# Nanobody design against an SMI1/KNR4 family protein

The target is an SMI1/KNR4 family protein from Gammaproteobacteria.

Target sequence: MNFTHIEEYFLNKLPKAYREFMLEVGGGHFGDVFLYGVEDLIERNECYETKEYAPGWIAIGDDGGGRAIIISFSDDDPQVFIVDHGVMEPDEAEQVFDCFTSWKASYFSL

Starting nanobody, numbered sequentially along the chain: QVQLVESGGGLVQAEGSLRLSCLVSGDIKGLDLIGWYRQAPGKQREFVARIVGESRIKYADSVRGRFTISKDNSKKTLYLQMGSLQPEDTAVYYCRLREFGDYWGQGTQVTVSS

Predicted complex (target, then binder):
């Protein structure tokens, strides 16, 4: 599993907690959340235009109801947010967890 | 499970028009990231057009101005109106839905003769 291509696309390092989860488990369906696989991250974020609407953020999955799950590159264990796909602006996002590891421990509950 | 079924392909003369449809069935919440791709023989599948949310539309440069994408949420149907068709548009056209997964249709053949 290679994150270099993703980190070059975003010009940022993936948050440590997320990177470790993706190395150990990877994407998939977790309850009401779909987390993107490594192979899909760039293309999904191109579709949502994350670099334009949410510079410094990455969409890592969705809730199946038209909302993206986004995290910031600024922390190793970042807060978890949801935002309408049609918006994709962090200022419009709703925080759902204080950090990624707590969200993982909840089995990615929303 | 989610299924996507394309229709409306066929043989058409250059400068002609076709309208493709993609019926989405199964347990879905909406058509949030949905679009069209195409694959000509011996080539990689390429992006044609997509809709994100209710109104964010993007086209490949090669089809901009000639193709129009739209959807009808109540009918769970995606459309592609193709005008000014050229032989280079000959391909299998695929519908793709990316919401709570990644789903492809089986494709519909479009053949544009000179």

All structures and binding outcomes here are computed predictions, with no experimental measurements behind them.

## L33W

The starting design is the first template. Its Leu33, in CDR1, rests against target Cys47 and Tyr48. With L33W, the binder is predicted to fall far short of the template. No reliable pose emerges, and the indole may be too large for this helical surface.

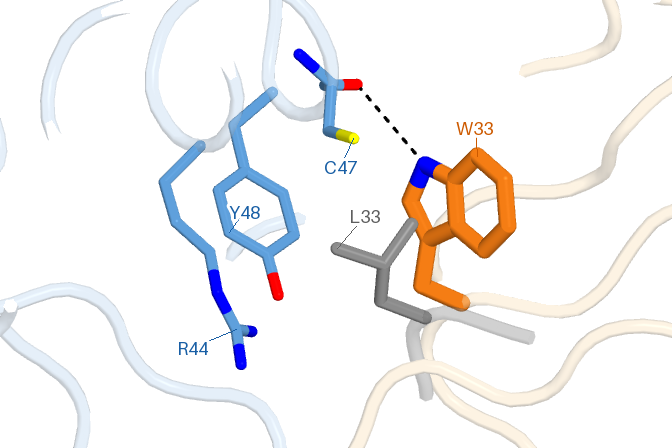
L33W near target Arg44, Cys47 and Tyr48, with the old side chain gray, the new one orange and target residues blue. Each close-up shows one of several predicted models, with close polar atoms joined by dashes; the text goes by what most predictions agree on, which may be fewer bonds.

## E99M

Binder Glu99, in CDR3, lies against target Gly64. E99M weakens predicted binding. The mutant cannot be placed with confidence, but the loop may need a polar group that methionine lacks.

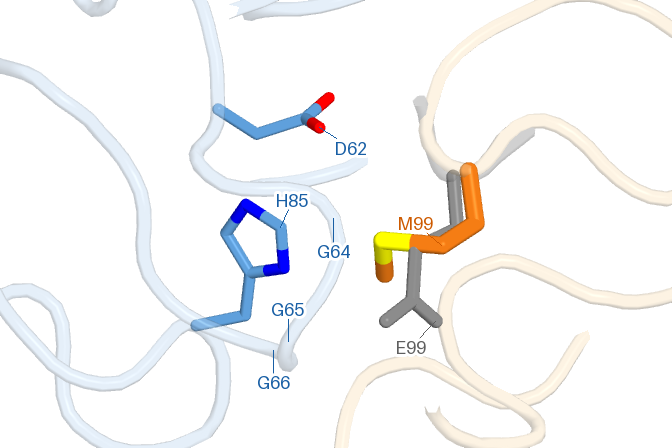
E99M near target Asp62, Gly64, Gly65, Gly66 and His85.

## L33I

This change swaps the binder leucine touching target Cys47 and Tyr48 for its isomer. The mutant is predicted to perform worse than the template. Its pose is uncertain. Since isoleucine is equally large but branches nearer the backbone, shape probably matters here.

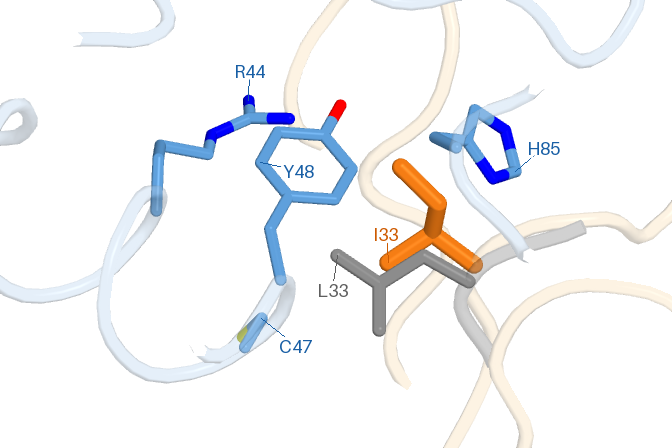
L33I near target Arg44, Cys47, Tyr48 and His85.

## R96E

Binder Arg96, in CDR3, forms a salt bridge with target Glu43. The R96E mutant is a much weaker predicted binder than the template. No dependable complex forms, and reversing the charge presumably turns attraction into repulsion.

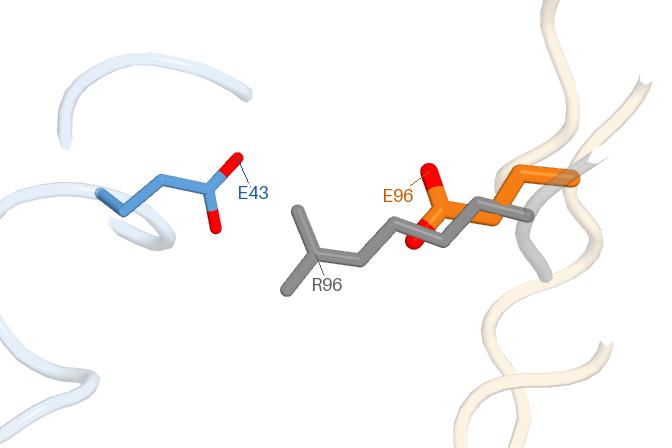
R96E near target Glu43.

## E99K

Lysine replaces the binder glutamate beside target Gly64. The mutant is expected to underperform the template by a wide margin, and its placement is unresolved. With methionine also losing, the carboxylate itself may be useful, though the contact with Gly64 does not explain why.

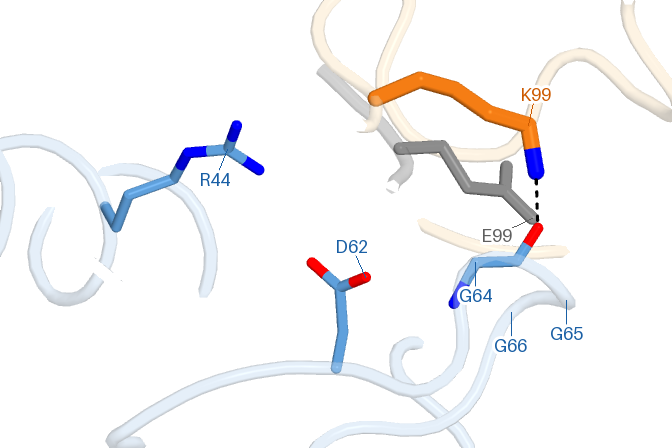
E99K near target Arg44, Asp62, Gly64, Gly65 and Gly66.

## K29Y

Binder Lys29, in CDR1, hydrogen-bonds to the backbone of target Asp63 and lies along Gly64 and Gly65. K29Y lowers predicted affinity and leaves the pose in doubt. A rigid ring probably cannot reach that backbone as the flexible amine does.

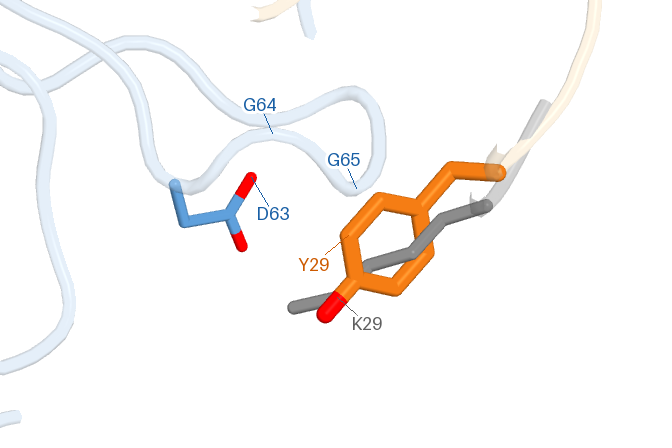
K29Y near target Asp63, Gly64 and Gly65.

## R96H

Histidine replaces the binder arginine paired with target Glu43. The mutant performs far worse than the template in the prediction. No trustworthy pose results, and a shorter, mostly neutral side chain is unlikely to sustain the salt bridge.

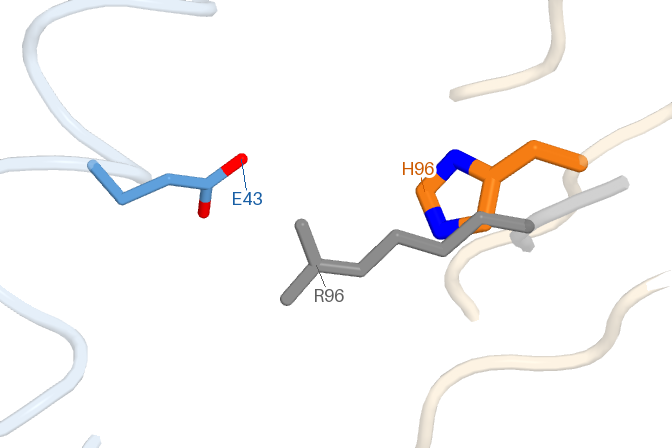
R96H near target Glu43.

## R56W

Binder Arg56, in CDR2, hydrogen-bonds to the backbones of target Tyr48, His85 and Gly86, pairs with Glu49 and leans on Tyr53. The R56W mutant is a weaker predicted binder. Its contacts are uncertain, but tryptophan, uncharged and with a single side-chain donor, probably cannot maintain this network.

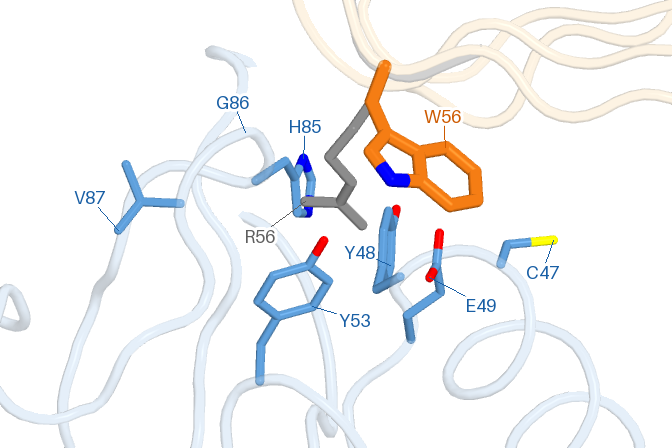
R56W, overlaid on the template's pose, near target Cys47, Tyr48, Glu49, Tyr53, His85, Gly86 and Val87.

## R50P

Binder Arg50, in CDR2, touches target Cys47. With R50P, the binder is predicted to trail the template. The complex is poorly defined. Proline may both forfeit the contact and distort the binder's strand.

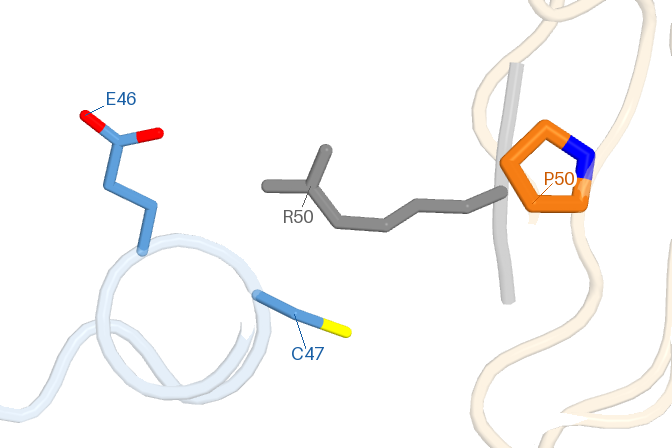
R50P near target Glu46 and Cys47.

## R96Y

Tyrosine takes the place of the binder arginine that bridges to target Glu43. The change sharply weakens predicted binding, again without a credible pose. Acidic, weakly basic and aromatic replacements all lose heavily, suggesting a need for long reach and positive charge.

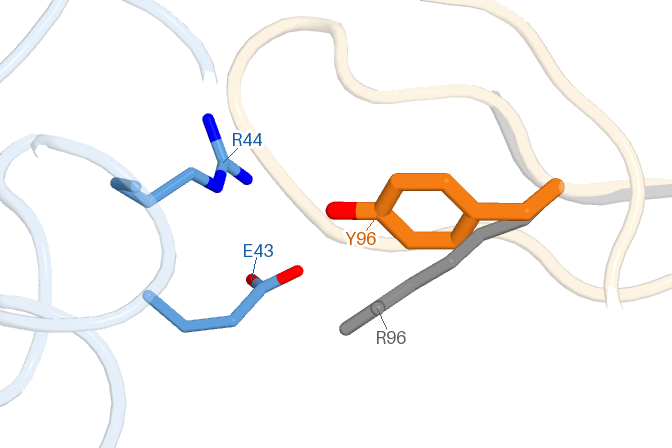
R96Y, overlaid on the template's pose, near target Glu43 and Arg44.

## L33H

Histidine replaces binder Leu33 against target Cys47 and Tyr48. The mutant is predicted to perform far worse than the template and has no settled pose. Both rings cost more than isoleucine, so the site seems to prefer an aliphatic side chain shaped like leucine.

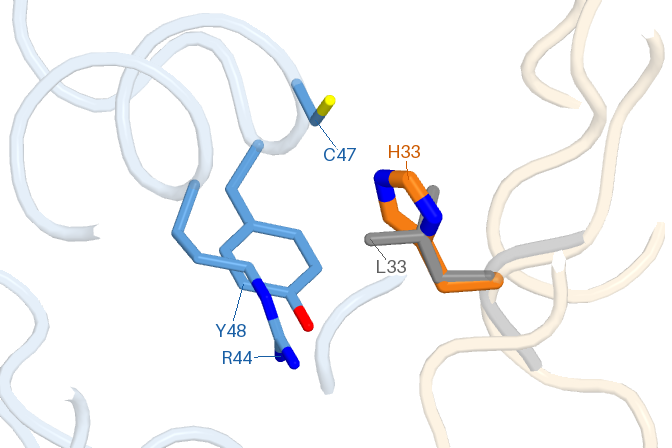
L33H, overlaid on the template's pose, near target Arg44, Cys47 and Tyr48.

## K58R

Binder Lys58, in CDR2, makes no lasting contact with the target. The K58R mutant is a stronger predicted binder and becomes the template. Arg58 forms a salt bridge with target Glu49, probably because its broad guanidinium group engages the carboxylate more readily. Elsewhere, binder Asp32 no longer sits close to the like-charged target Asp84, and binder Val52 loses touch with target Tyr48.

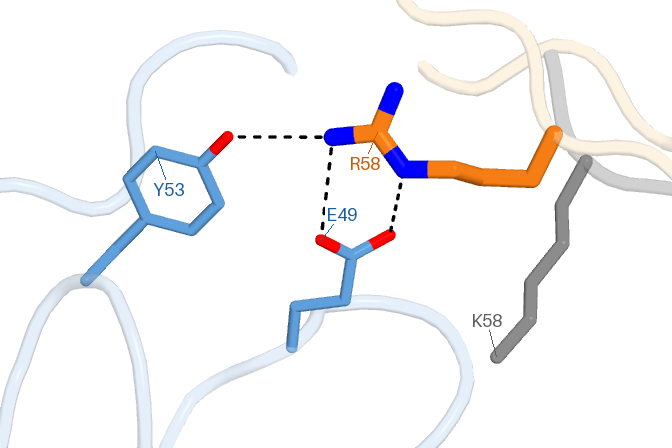
K58R near target Glu49 and Tyr53.

## D32Y

Binder Asp32, in CDR1, rests on target Gly66. With D32Y, the binder is predicted to outperform the template by far, and the change is carried forward. Tyr32 covers target Gly65 as well as Gly66, while binder Glu99 gains a hydrogen bond to target His85. Glycines leave the backbone exposed, which likely suits a flat ring. Removing a negative charge beside an acidic surface may also help.

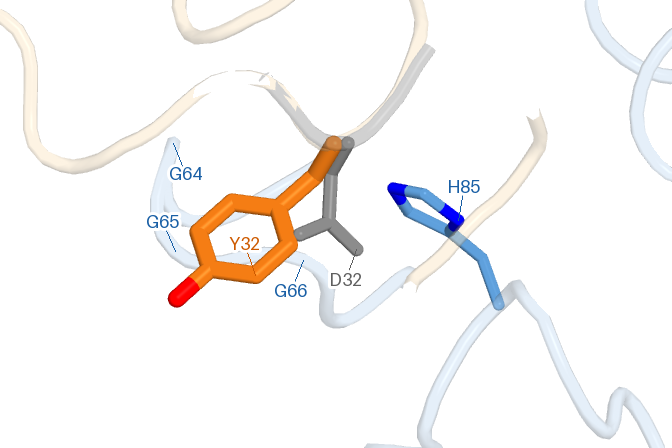
D32Y near target Gly64, Gly65, Gly66 and His85.

## F100R

Binder Phe100, in CDR3, nestles among target His29, Asp32, Val33, Phe34 and Gly64, and its backbone hydrogen-bonds to His29 and Asp62. F100R greatly weakens predicted binding.

Arg100 forms a salt bridge with target Asp32 and hydrogen-bonds to His29 and the Gly31 backbone, but gives up Val33, Phe34 and the bond to Asp62. Binder Glu99 also loses its hydrogen bonds to target Gly66 and His85. The new polar contacts apparently cannot replace the ring's hydrophobic fit.

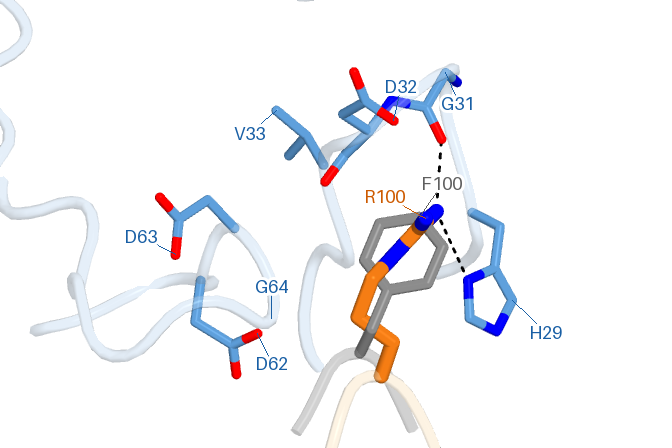
F100R near target His29, Gly31, Asp32, Val33, Asp62, Asp63 and Gly64.

## R98M

Binder Arg98, in CDR3, pairs with target Glu43 but also presses against the like-charged Arg44. The R98M mutant is predicted to perform better and becomes the template. Met98 lies against target Glu43, Arg44 and Cys47, and its backbone hydrogen-bonds to Arg44. Less repulsion and broader packing probably outweigh the lost salt bridge, especially as binder Arg96 still pairs with Glu43.

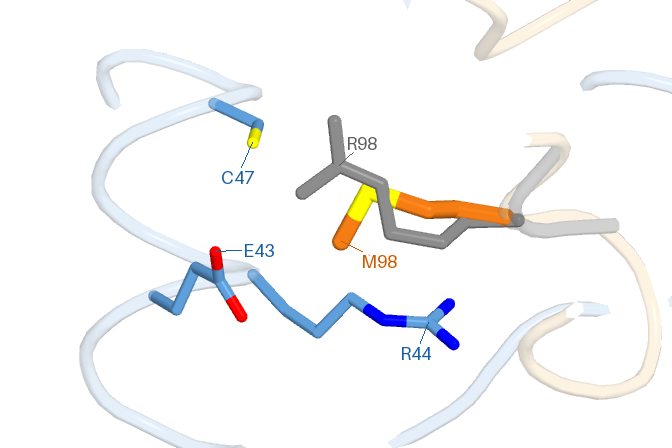
R98M near target Glu43, Arg44 and Cys47.

## G101Q

Binder Gly101, in CDR3, hydrogen-bonds through its backbone to target Arg44. The G101Q mutant is a far weaker predicted binder than the template.

Gln101 touches target Phe34 but loses the Arg44 bond, which passes to binder Phe100. That residue gains contact with target Asp63 and drops its backbone bond to His29. Binder Met98 leaves target Glu43, while binder Asp102 comes unfavorably close to that acid. The added side chain seems to push the loop out of position.

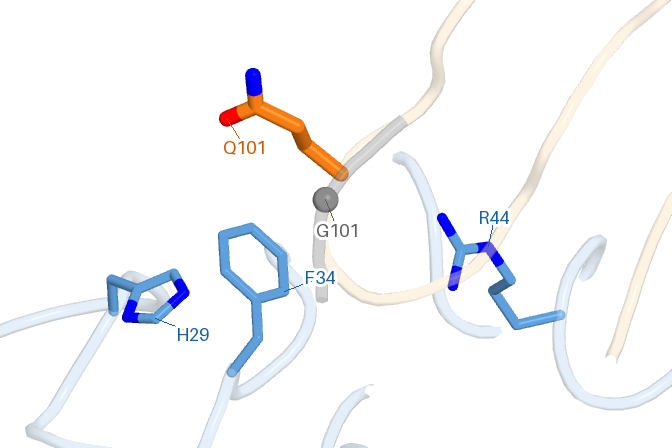
G101Q near target His29, Phe34 and Arg44.

## G53N

Binder Gly53, in CDR2, only grazes target His85 and Gly86. With G53N, the binder roughly matches the template in predicted binding, so the change is not kept.

Asn53 hydrogen-bonds to target Asp84 and the Gly66 backbone and rests on His85, while binder Val52 regains target Tyr48. However, binder Arg56 loses its salt bridge to target Glu49 and trades its bond with the His85 backbone for one with Gly86. Binder Met98 also slips off target Glu43. The gains and losses appear to cancel.

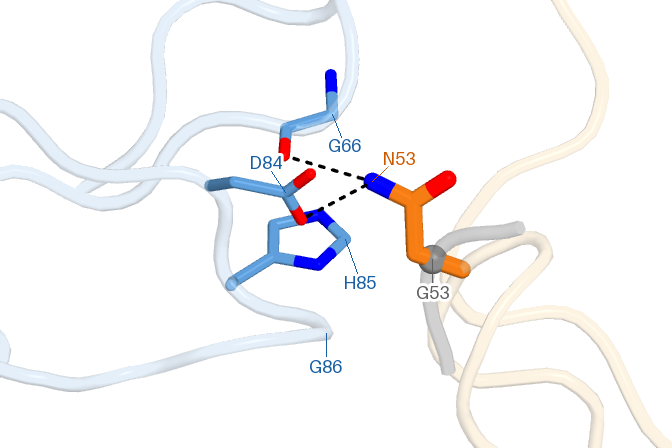
G53N near target Gly66, Asp84, His85 and Gly86.

## The final design

The best design carries K58R, D32Y and R98M. It has a confidently modelled interface and is predicted to bind far better than the starting nanobody.

Final sequence: QVQLVESGGGLVQAEGSLRLSCLVSGDIKGLYLIGWYRQAPGKQREFVARIVGESRIRYADSVRGRFTISKDNSKKTLYLQMGSLQPEDTAVYYCRLMEFGDYWGQGTQVTVSS

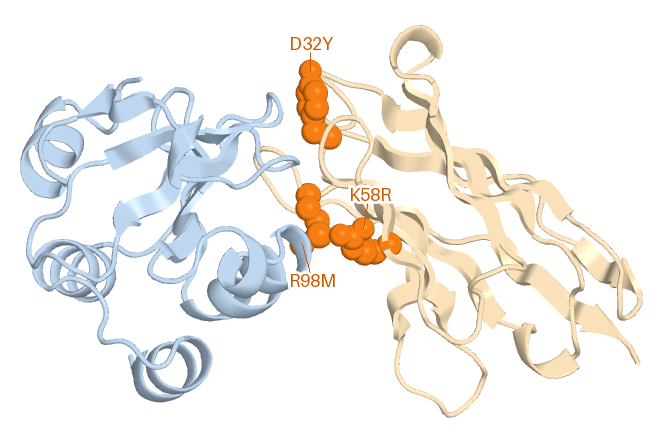
The final complex, with the target pale blue, the binder pale orange and side chains that differ from the start as orange spheres.

## What this target wants from a binder

Along the target's helical face, the predictions favor binder Arg96 opposite Glu43, a neutral, flexible Met98 beside Arg44, and Leu33 against Cys47 and Tyr48. Binder Arg50 also touches Cys47, though only proline is tried there. Arginines at binder positions 56 and 58 suit target Glu49 and Tyr53.

The target's glycine-rich loop favors an aromatic ring at binder position 32, with Lys29 and Glu99 retained alongside it. Binder Phe100 suits the hydrophobic patch at target Val33 and Phe34, and Gly101 appears to let CDR3 keep its backbone hydrogen bonds.

The predictions argue against rings or early branching at binder position 33, loss of the positive charge at 56 or 96, methionine or lysine at 99, and added bulk at 101. They also caution against adding polar contacts at the expense of existing ones, which is costly at position 100 and brings no net gain at 53.